# Designing a minibinder against a Streptomyces thioesterase domain-containing protein

The target was a thioesterase domain-containing protein from Streptomyces.

Target sequence: MLETTPPPTRPVRLRGLAPDGADTSGRRMLVGLADGTVPDPPAARTLALPPATSWLPGLVVCETSFDAALTLTPGVVFGGWIACLVDHFAGLVMLSAIPDGTGFLTAGLSVDYHAPLLPGPVRIETVLTSCSTRRAVAEVRFAQNGTRACTGTVEQIIHRTTGRQTERGTCATAN

Starting binder: LEEKLFRRFAGVDEPDPEDRAFAQRIIDAIRRFAAEQGATSDDDIERLLRSGAEFNLSSLLDA

Predicted complex (target, then binder):
């Protein structure tokens, strides 16, 4: 699927995804992260990345409270850490949707800061907006204090891992 | 159902067209998931979401 120009009344087609009822390694990872049977990846621990609150294939929602310890400018959460969250949740939404035998890596990350993000309650929503067998795009939105404080877009490259059966082709880096 | 989900996922005091489009993409994802589970009416979708404890799906309905 090198080019698709969908009609304006329909969203871009999502292709190459696992059926919603399928038992995939990505979905098992999400369940294990939520119930504590799978440890957080080292980067998630080091960066204090919050967990997903709920998900279904193609959608991840996090409702959390940002800690004042994550501020760099007084009273303002560090924007670089926000970019880490954008990439993190885009990886989780991919885990919710990709079939076994595929991995993904972040190829592009864009973040727009519309207002400062502050310590306190925040809602982060991530939607898979397009997908082919080779590329995916996820969109992330941070809502806080009644405003759209931050939006992000993540492009990921999808590759097959089963032809080689190697651990080097895992999806861990984009998560 | 759609009005409830919209209020939850518009998530801002004064939704502009971009906020509405984003909320609609979320609602579309929910409806796609529900349809593949055999739930197409709003009552069936809400019932499905409330029964989906393993993914905390009921939180998608509750504020």
């Amino acid at each position: 699927m090198l080019e698709t120009t969908p009609p304006p009344t329909r969203p871009v087609r999502l292709r190459g995804l696992a059926p919603d009822g399928a038992d995939t390694s990505g979905r098992r990872m999400l369940v294990g992260l939520a119930d504590g049977t799978v440890p957080d990846p080292p980067a998630a621990r080091t960066l204090a990345l919050p967990p997903a609150t709920s998900w279904l294939p193609g959608l991840v929602v996090c409702e959390t409270s940002f800690d004042a310890a994550l501020t760099l400018t007084p009273g303002v959460v560090f924007g670089g850490w926000i970019a880490c969250l954008v990439d993190h949740f885009a990886g989780l939404v991919m885990l919710s949707a990709i079939p076994d035998g595929t991995g993904f890596l972040t190829a592009g990350l864009s973040v727009d800061y519309h207002a400062p993000l502050l310590p306190g309650p925040v809602r982060i929503e991530t939607v898979l907006t397009s997908c082919s067998t080779r590329r995916a795009v996820a969109e992330v939105r941070f809502a806080q204090n009644g405003t759209r404080a931050c939006t992000g877009t993540v492009e990921q490259i999808i590759h097959r891992t089963t032809g080689r059966q190697t651990e080097r082709g895992t999806c861990a880096t984009a998560n | 159902l759609e009005e409830k989900l919209f209020r939850r996922f518009a998530g801002v005091d004064e939704p502009d067209p971009e906020d509405r489009a984003f909320a609609q993409r979320i609602i579309d994802a929910i409806r796609r998931f529900a349809a593949e589970q055999g739930a197409t009416s709003d009552d069936d979708i809400e019932r499905l979401l409330r029964s989906g404890a393993e993914f905390n799906l009921s939180s998608l309905l509750d504020a």

All structures and binding outcomes here were computed predictions, with no measured affinities behind them.

## The binder's second helix

Round 1 changed binder Arg32 to Ala. The arginine had only grazed target Leu14 and Asp20. For this variant, predicted affinity stayed about level with the starting design, which remained the running best. Alanine still brushed Asp20, suggesting that the long side chain had contributed little in this setting.

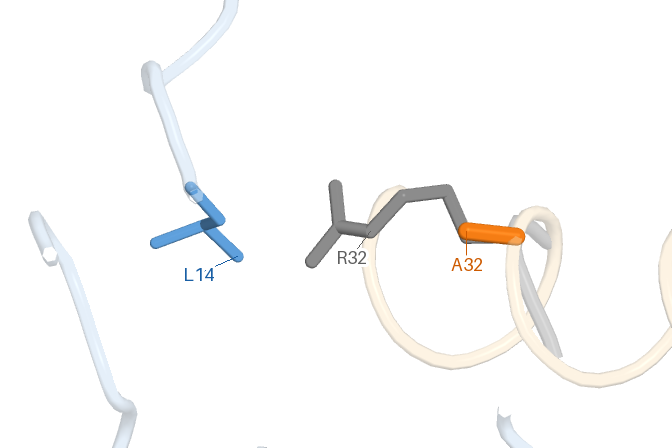
Arg32 to Ala near target Leu14, with the old side chain gray, the new one orange and target residues blue. Here and below, any dashes link polar atoms that lie close in one sampled model; the text follows the consensus of the predictions, so the two can differ.

Round 2 changed binder Ile26, which lay against target Leu59 and Glu125, to Leu. The mutation made predicted binding far weaker and was dropped. No reliable bound arrangement emerged. Since the two residues are equal in size and similarly hydrophobic, the site may have depended on where the side chain branches.

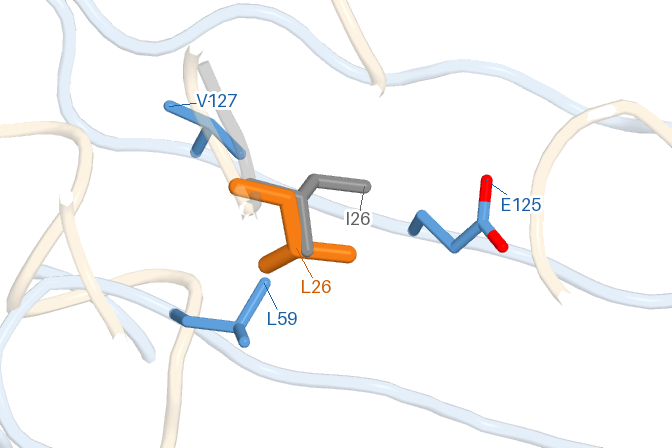
Ile26 to Leu, laid onto the earlier design's pose, with target Leu59, Glu125 and Val127.

Round 3 combined Phe22 to Tyr, Phe33 to Met and Asn56 to Gly. Binder Phe22 had covered target Glu125, Val127, Glu139 and Arg141, and Phe33 had met target Asp20, Leu56 and Pro57. Binder Asn56 had touched target Ser54 and hydrogen-bonded to the Thr53 backbone. The complex was predicted to form far less readily, and the set was discarded. The binder could not be placed with confidence, and no one mutation could be blamed.

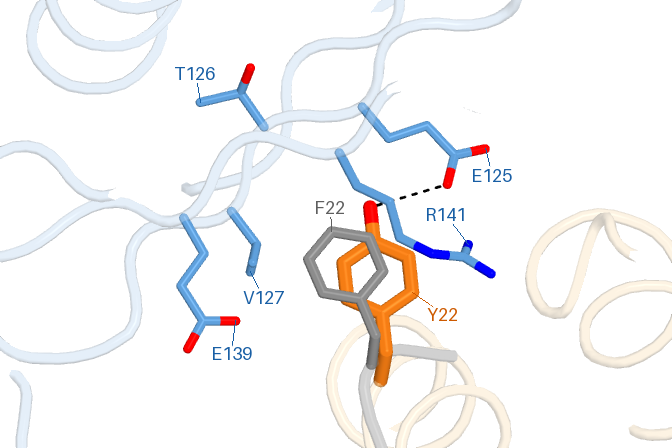
Phe22 to Tyr with target Glu125, Thr126, Val127, Glu139 and Arg141.

## The first helix, the loops and the middle of the interface

Round 4 changed binder Phe6, which had no consistent contact with the target, to Met. On this prediction, binding was little different, so Phe6 stayed. Methionine made no lasting contact either, as expected for a position off the interface, although binder Leu60 now reached target Ser54.

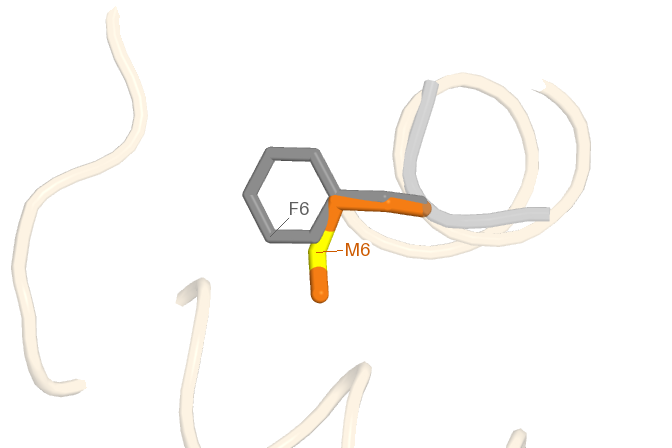
Phe6 to Met, with no target residue close enough to draw.

Round 5 brought Val12 to Tyr, Ala29 to Gly and Glu36 to Arg. Binder Val12 had rested on target Gly146, Thr147 and Arg148, Ala29 had skimmed target Leu56 and Leu59, and Glu36 had sat against the like-charged target Asp20. With these introduced, predicted affinity fell sharply, and none was kept. The bound position was uncertain. Tyrosine may have fitted poorly, or glycine may have loosened the helix, outweighing any charge benefit.

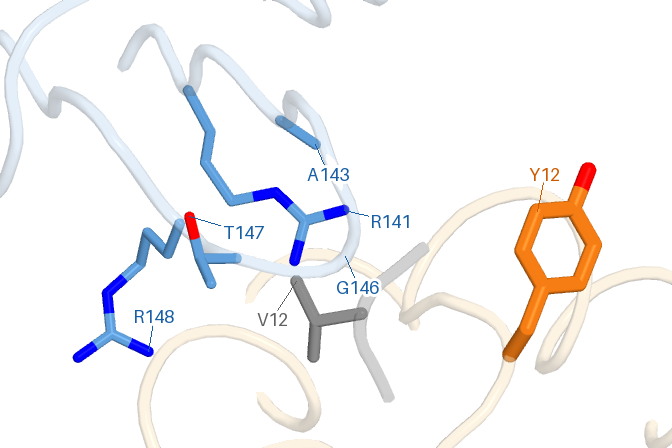
Val12 to Tyr, laid onto the earlier design's pose, with target Arg141, Ala143, Gly146, Thr147 and Arg148.

Round 6 tried Ala10 to Val, Asp13 to Asn and Asp16 to Ser. Binder Ala10 had made a backbone hydrogen bond with target Arg141, Asp13 a backbone-to-backbone one with target Gly146, and Asp16 a salt bridge with target Arg148. For this variant, computed affinity dropped far below the running best, which stood. No convincing complex was found. Removing two negative charges near target arginines was a plausible cause, though valine's bulk could also have mattered.

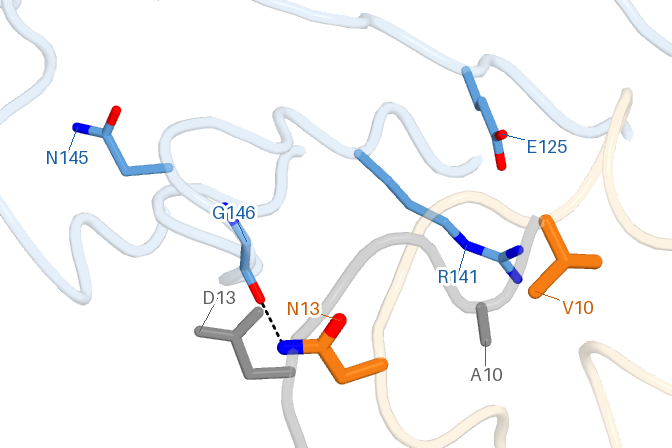
Asp13 to Asn and Ala10 to Val with target Glu125, Arg141, Asn145 and Gly146.

Round 7 combined Phe9 to Glu, Ile26 to Phe and Phe55 to His. Binder Phe9 had leaned on target Arg123 and Glu125, with a backbone hydrogen bond to Arg141. Binder Ile26 had met target Leu59 and Glu125, and Phe55 target Val31 and Trp55. The mutations made predicted binding much weaker and were set aside. The binder had no dependable placement. This fitted a shape requirement at position 26, but making the other two sites more polar could also have explained it.

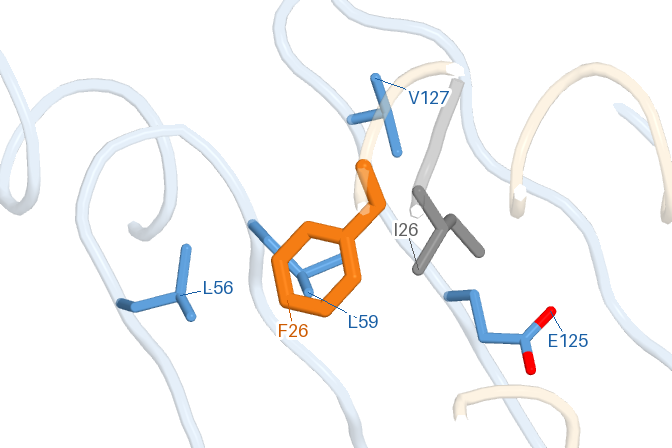
Ile26 to Phe, laid onto the earlier design's pose, with target Leu56, Leu59, Glu125 and Val127.

## The two ends of the interface

Round 8 changed binder Leu57, which touched target Leu56, to Phe. The complex was predicted to form about as readily, so leucine stayed. The ring spread across target Ser54, Trp55, Leu56 and Leu59. Elsewhere, some contacts formed while others broke, including binder Arg8's salt bridge to target Glu63 and binder Asn56's hydrogen bond to target Thr53. The gains and losses may have cancelled.

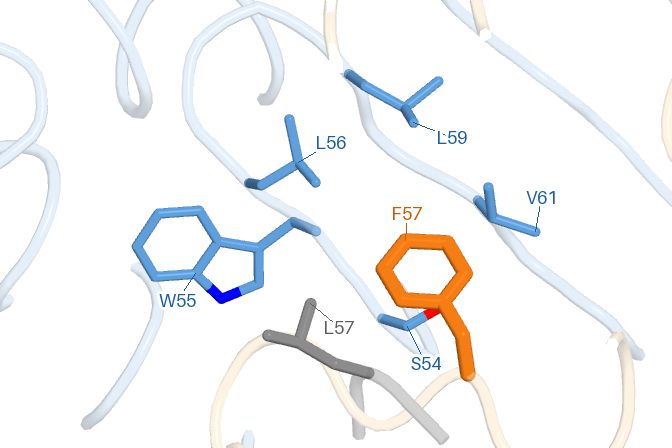
Leu57 to Phe, with the old binder laid onto the new pose, beside target Ser54, Trp55, Leu56, Leu59 and Val61.

Round 9 made Arg8 to Gln, Val12 to Pro and Glu36 to Lys. Binder Arg8 had paired with target Glu63 while lying against the like-charged Arg123. Binder Val12 had rested on target Gly146 through Arg148, and Glu36 on target Asp20. On this prediction, binding was far weaker, and the set was dropped. No trustworthy pose appeared. Losing the salt bridge or constraining the loop with proline might have outweighed any relief of charge repulsion.

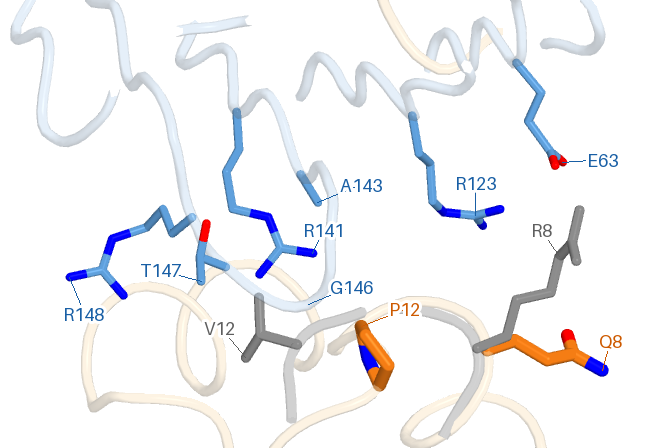
Arg8 to Gln and Val12 to Pro, laid onto the earlier design's pose, with target Glu63, Arg123, Arg141, Ala143, Gly146, Thr147 and Arg148.

Round 10 changed binder Ala10, whose backbone hydrogen-bonded to target Arg141, to Ser. With serine introduced, predicted affinity held roughly steady, and alanine was retained. The bond survived, probably because serine was similar enough in size to leave the backbone undisturbed.

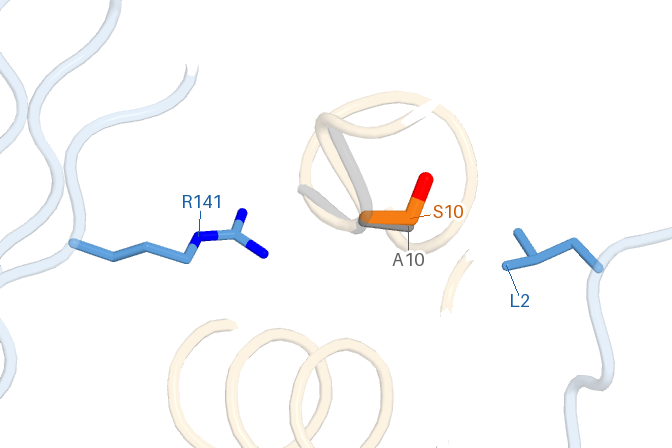
Ala10 to Ser with target Leu2 and Arg141.

## The patch around target Trp55, Leu56 and Leu59

Round 11 changed binder Ala29, in only light contact with target Leu56 and Leu59, to Ile. For this variant, predicted affinity rose, and it became the running best. Isoleucine settled against Leu59, probably filling hydrophobic space that alanine had left open. Binder Arg32 also gained a salt bridge to target Asp20 and a hydrogen bond to the target Pro57 backbone. Meanwhile, binder Phe22 lost touch with target Glu139, and binder Ile30 with target Leu59.

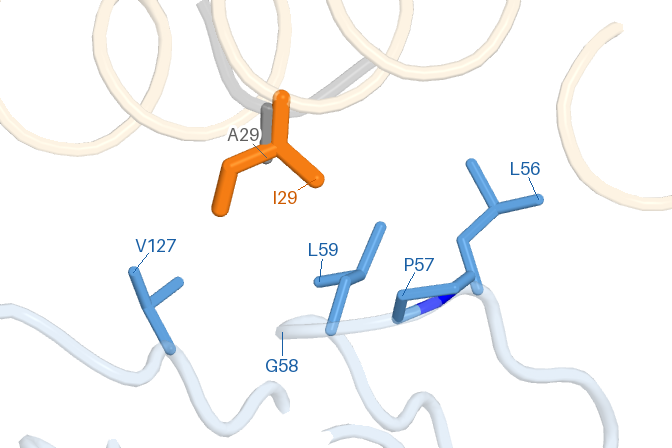
Ala29 to Ile with target Leu56, Pro57, Gly58, Leu59 and Val127.

Round 12 changed binder Phe55, which lay against target Val31 and Trp55, to Met. This made predicted binding stronger, and Met55 joined Ile29 in the running best. Methionine gave up Val31 but stayed against Trp55 and formed a backbone-to-backbone hydrogen bond with it. A slimmer, flexible side chain that was still hydrophobic may have let the main chains approach.

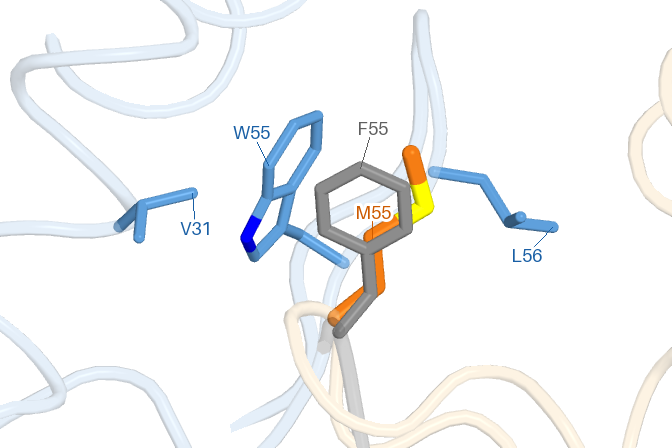
Phe55 to Met with target Val31, Trp55 and Leu56.

Round 13 changed binder Leu57, still touching target Leu56, to Met. The complex was expected to form about as readily, so the mutation was not kept. Methionine made the same contact. Together with round 8, this suggested that several hydrophobic shapes served equally well here.

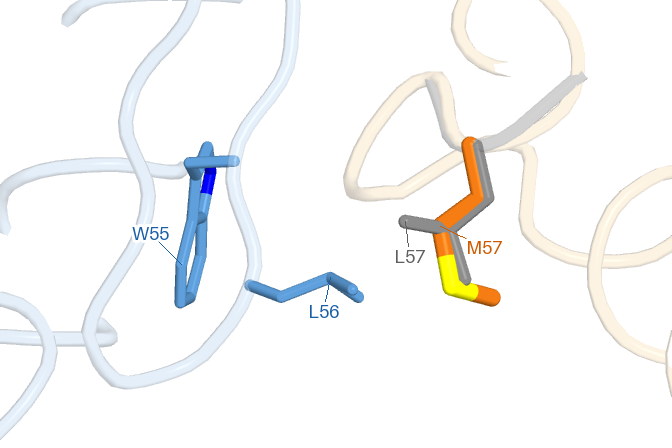
Leu57 to Met with target Trp55 and Leu56.

Round 14 changed binder Leu60, which by then rested on target Leu56, to His. On this prediction, binding was far weaker, and Leu60 stayed. Histidine made no persistent target contact, probably because its polar ring suited the leucine surface poorly. Binder Phe22 regained target Glu139, but binder Arg8 lost target Glu63 and Arg123, and binder Phe9 lost target Glu125, hinting at a wider shift.

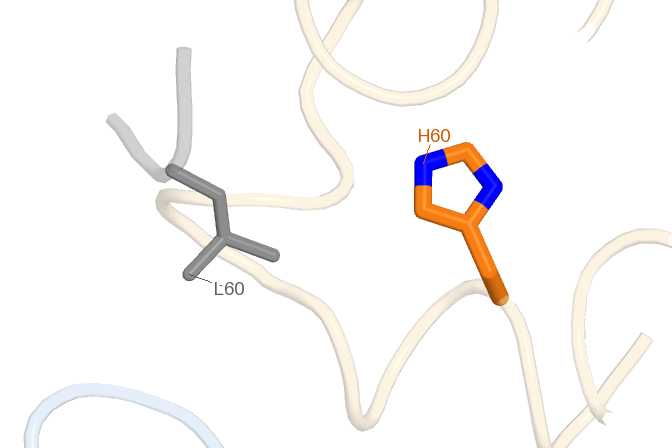
Leu60 to His, with the old binder laid onto the new pose and no target residue close enough to draw.

## The strands around target Glu125 and Arg141

Round 15 combined Ala10 to Gly, Val12 to Gly and Phe22 to Leu. Binder Ala10 had held its backbone bond to target Arg141, Val12 had rested on target Gly146 through Arg148, and Phe22 had covered target Glu125, Val127 and Arg141. With these introduced, predicted affinity fell steeply, and all were discarded. Gly10 lost its bond, Gly12 only brushed Gly146, and Leu22 no longer reached Glu125. Binder Asp13's backbone bond to Gly146 also broke. Despite some new contacts elsewhere, smaller side chains and a floppier backbone seemed to have loosened this region.

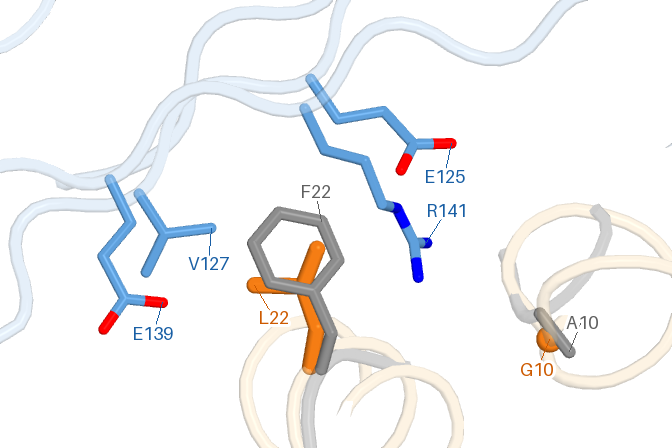
Phe22 to Leu and Ala10 to Gly with target Glu125, Val127, Glu139 and Arg141.

Round 16 combined Pro17 to Asp, Phe22 to Trp and Phe33 to Tyr. Binder Pro17 had no regular target contact, Phe22 had covered target Glu125, Val127 and Arg141, and Phe33 had met target Asp20, Leu56 and Pro57. For this variant, predicted affinity rose, and all three were carried forward. Trp22 kept phenylalanine's partners, added Glu139 and hydrogen-bonded to Glu125, presumably through its ring NH. Tyr33 kept the same neighbors, Asp17 stayed off the interface, and binder Met55 gained target Leu56. Tryptophan offered the most visible explanation, but it was never tested alone.

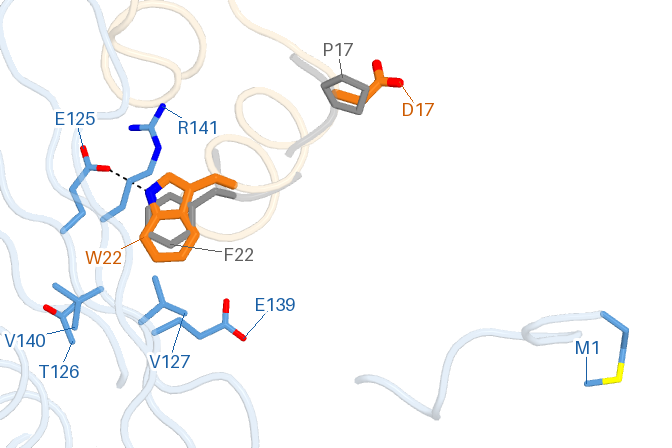
Phe22 to Trp and Pro17 to Asp with target Met1, Glu125, Thr126, Val127, Glu139, Val140 and Arg141.

## What this target wants from a binder

The best design overall carried Asp17, Trp22, Ile29, Tyr33 and Met55. It had a confidently modelled interface and was predicted to bind far better than the start.

Final binder: LEEKLFRRFAGVDEPDDEDRAWAQRIIDIIRRYAAEQGATSDDDIERLLRSGAEMNLSSLLDA

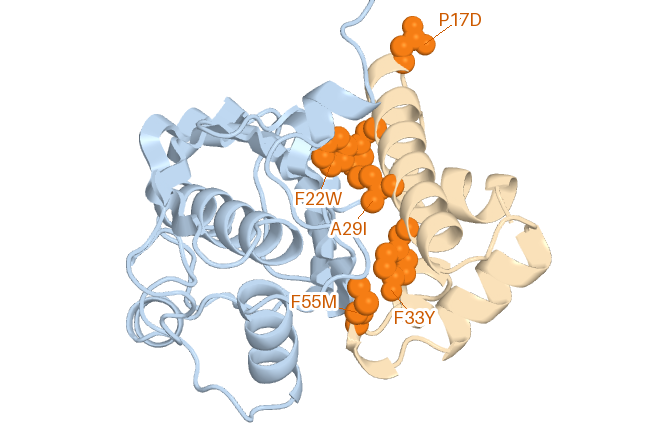
The whole final complex, with the target pale blue, the binder pale orange and side chains that differ from the start as orange spheres.

The predictions favored hydrophobic cover over target Trp55, Leu56 and Leu59. The clearest evidence was for binder Ile26, Ile29, Met55 and Leu60, while position 57 accepted leucine, methionine or phenylalanine. Swapping Ile26 for Leu or Leu60 for His was each enough to weaken predicted binding greatly.

On less direct evidence, they favored Trp22 across target Glu125 through Arg141's neighboring strands, an aromatic ring at binder position 33, a small alanine or serine at 10, and Phe9 and Val12 left in place. The best design also paired binder Asp16, Glu18 and Asp19 with target Arg148, Asp19 with target Arg141, and binder Arg8, Arg25 and Arg32 with target Glu63, Glu139 and Asp20, respectively. Combinations that removed salt bridges, introduced glycine or replaced Val12 all fared poorly, so the predictions favored avoiding them, even though their individual costs remained unknown.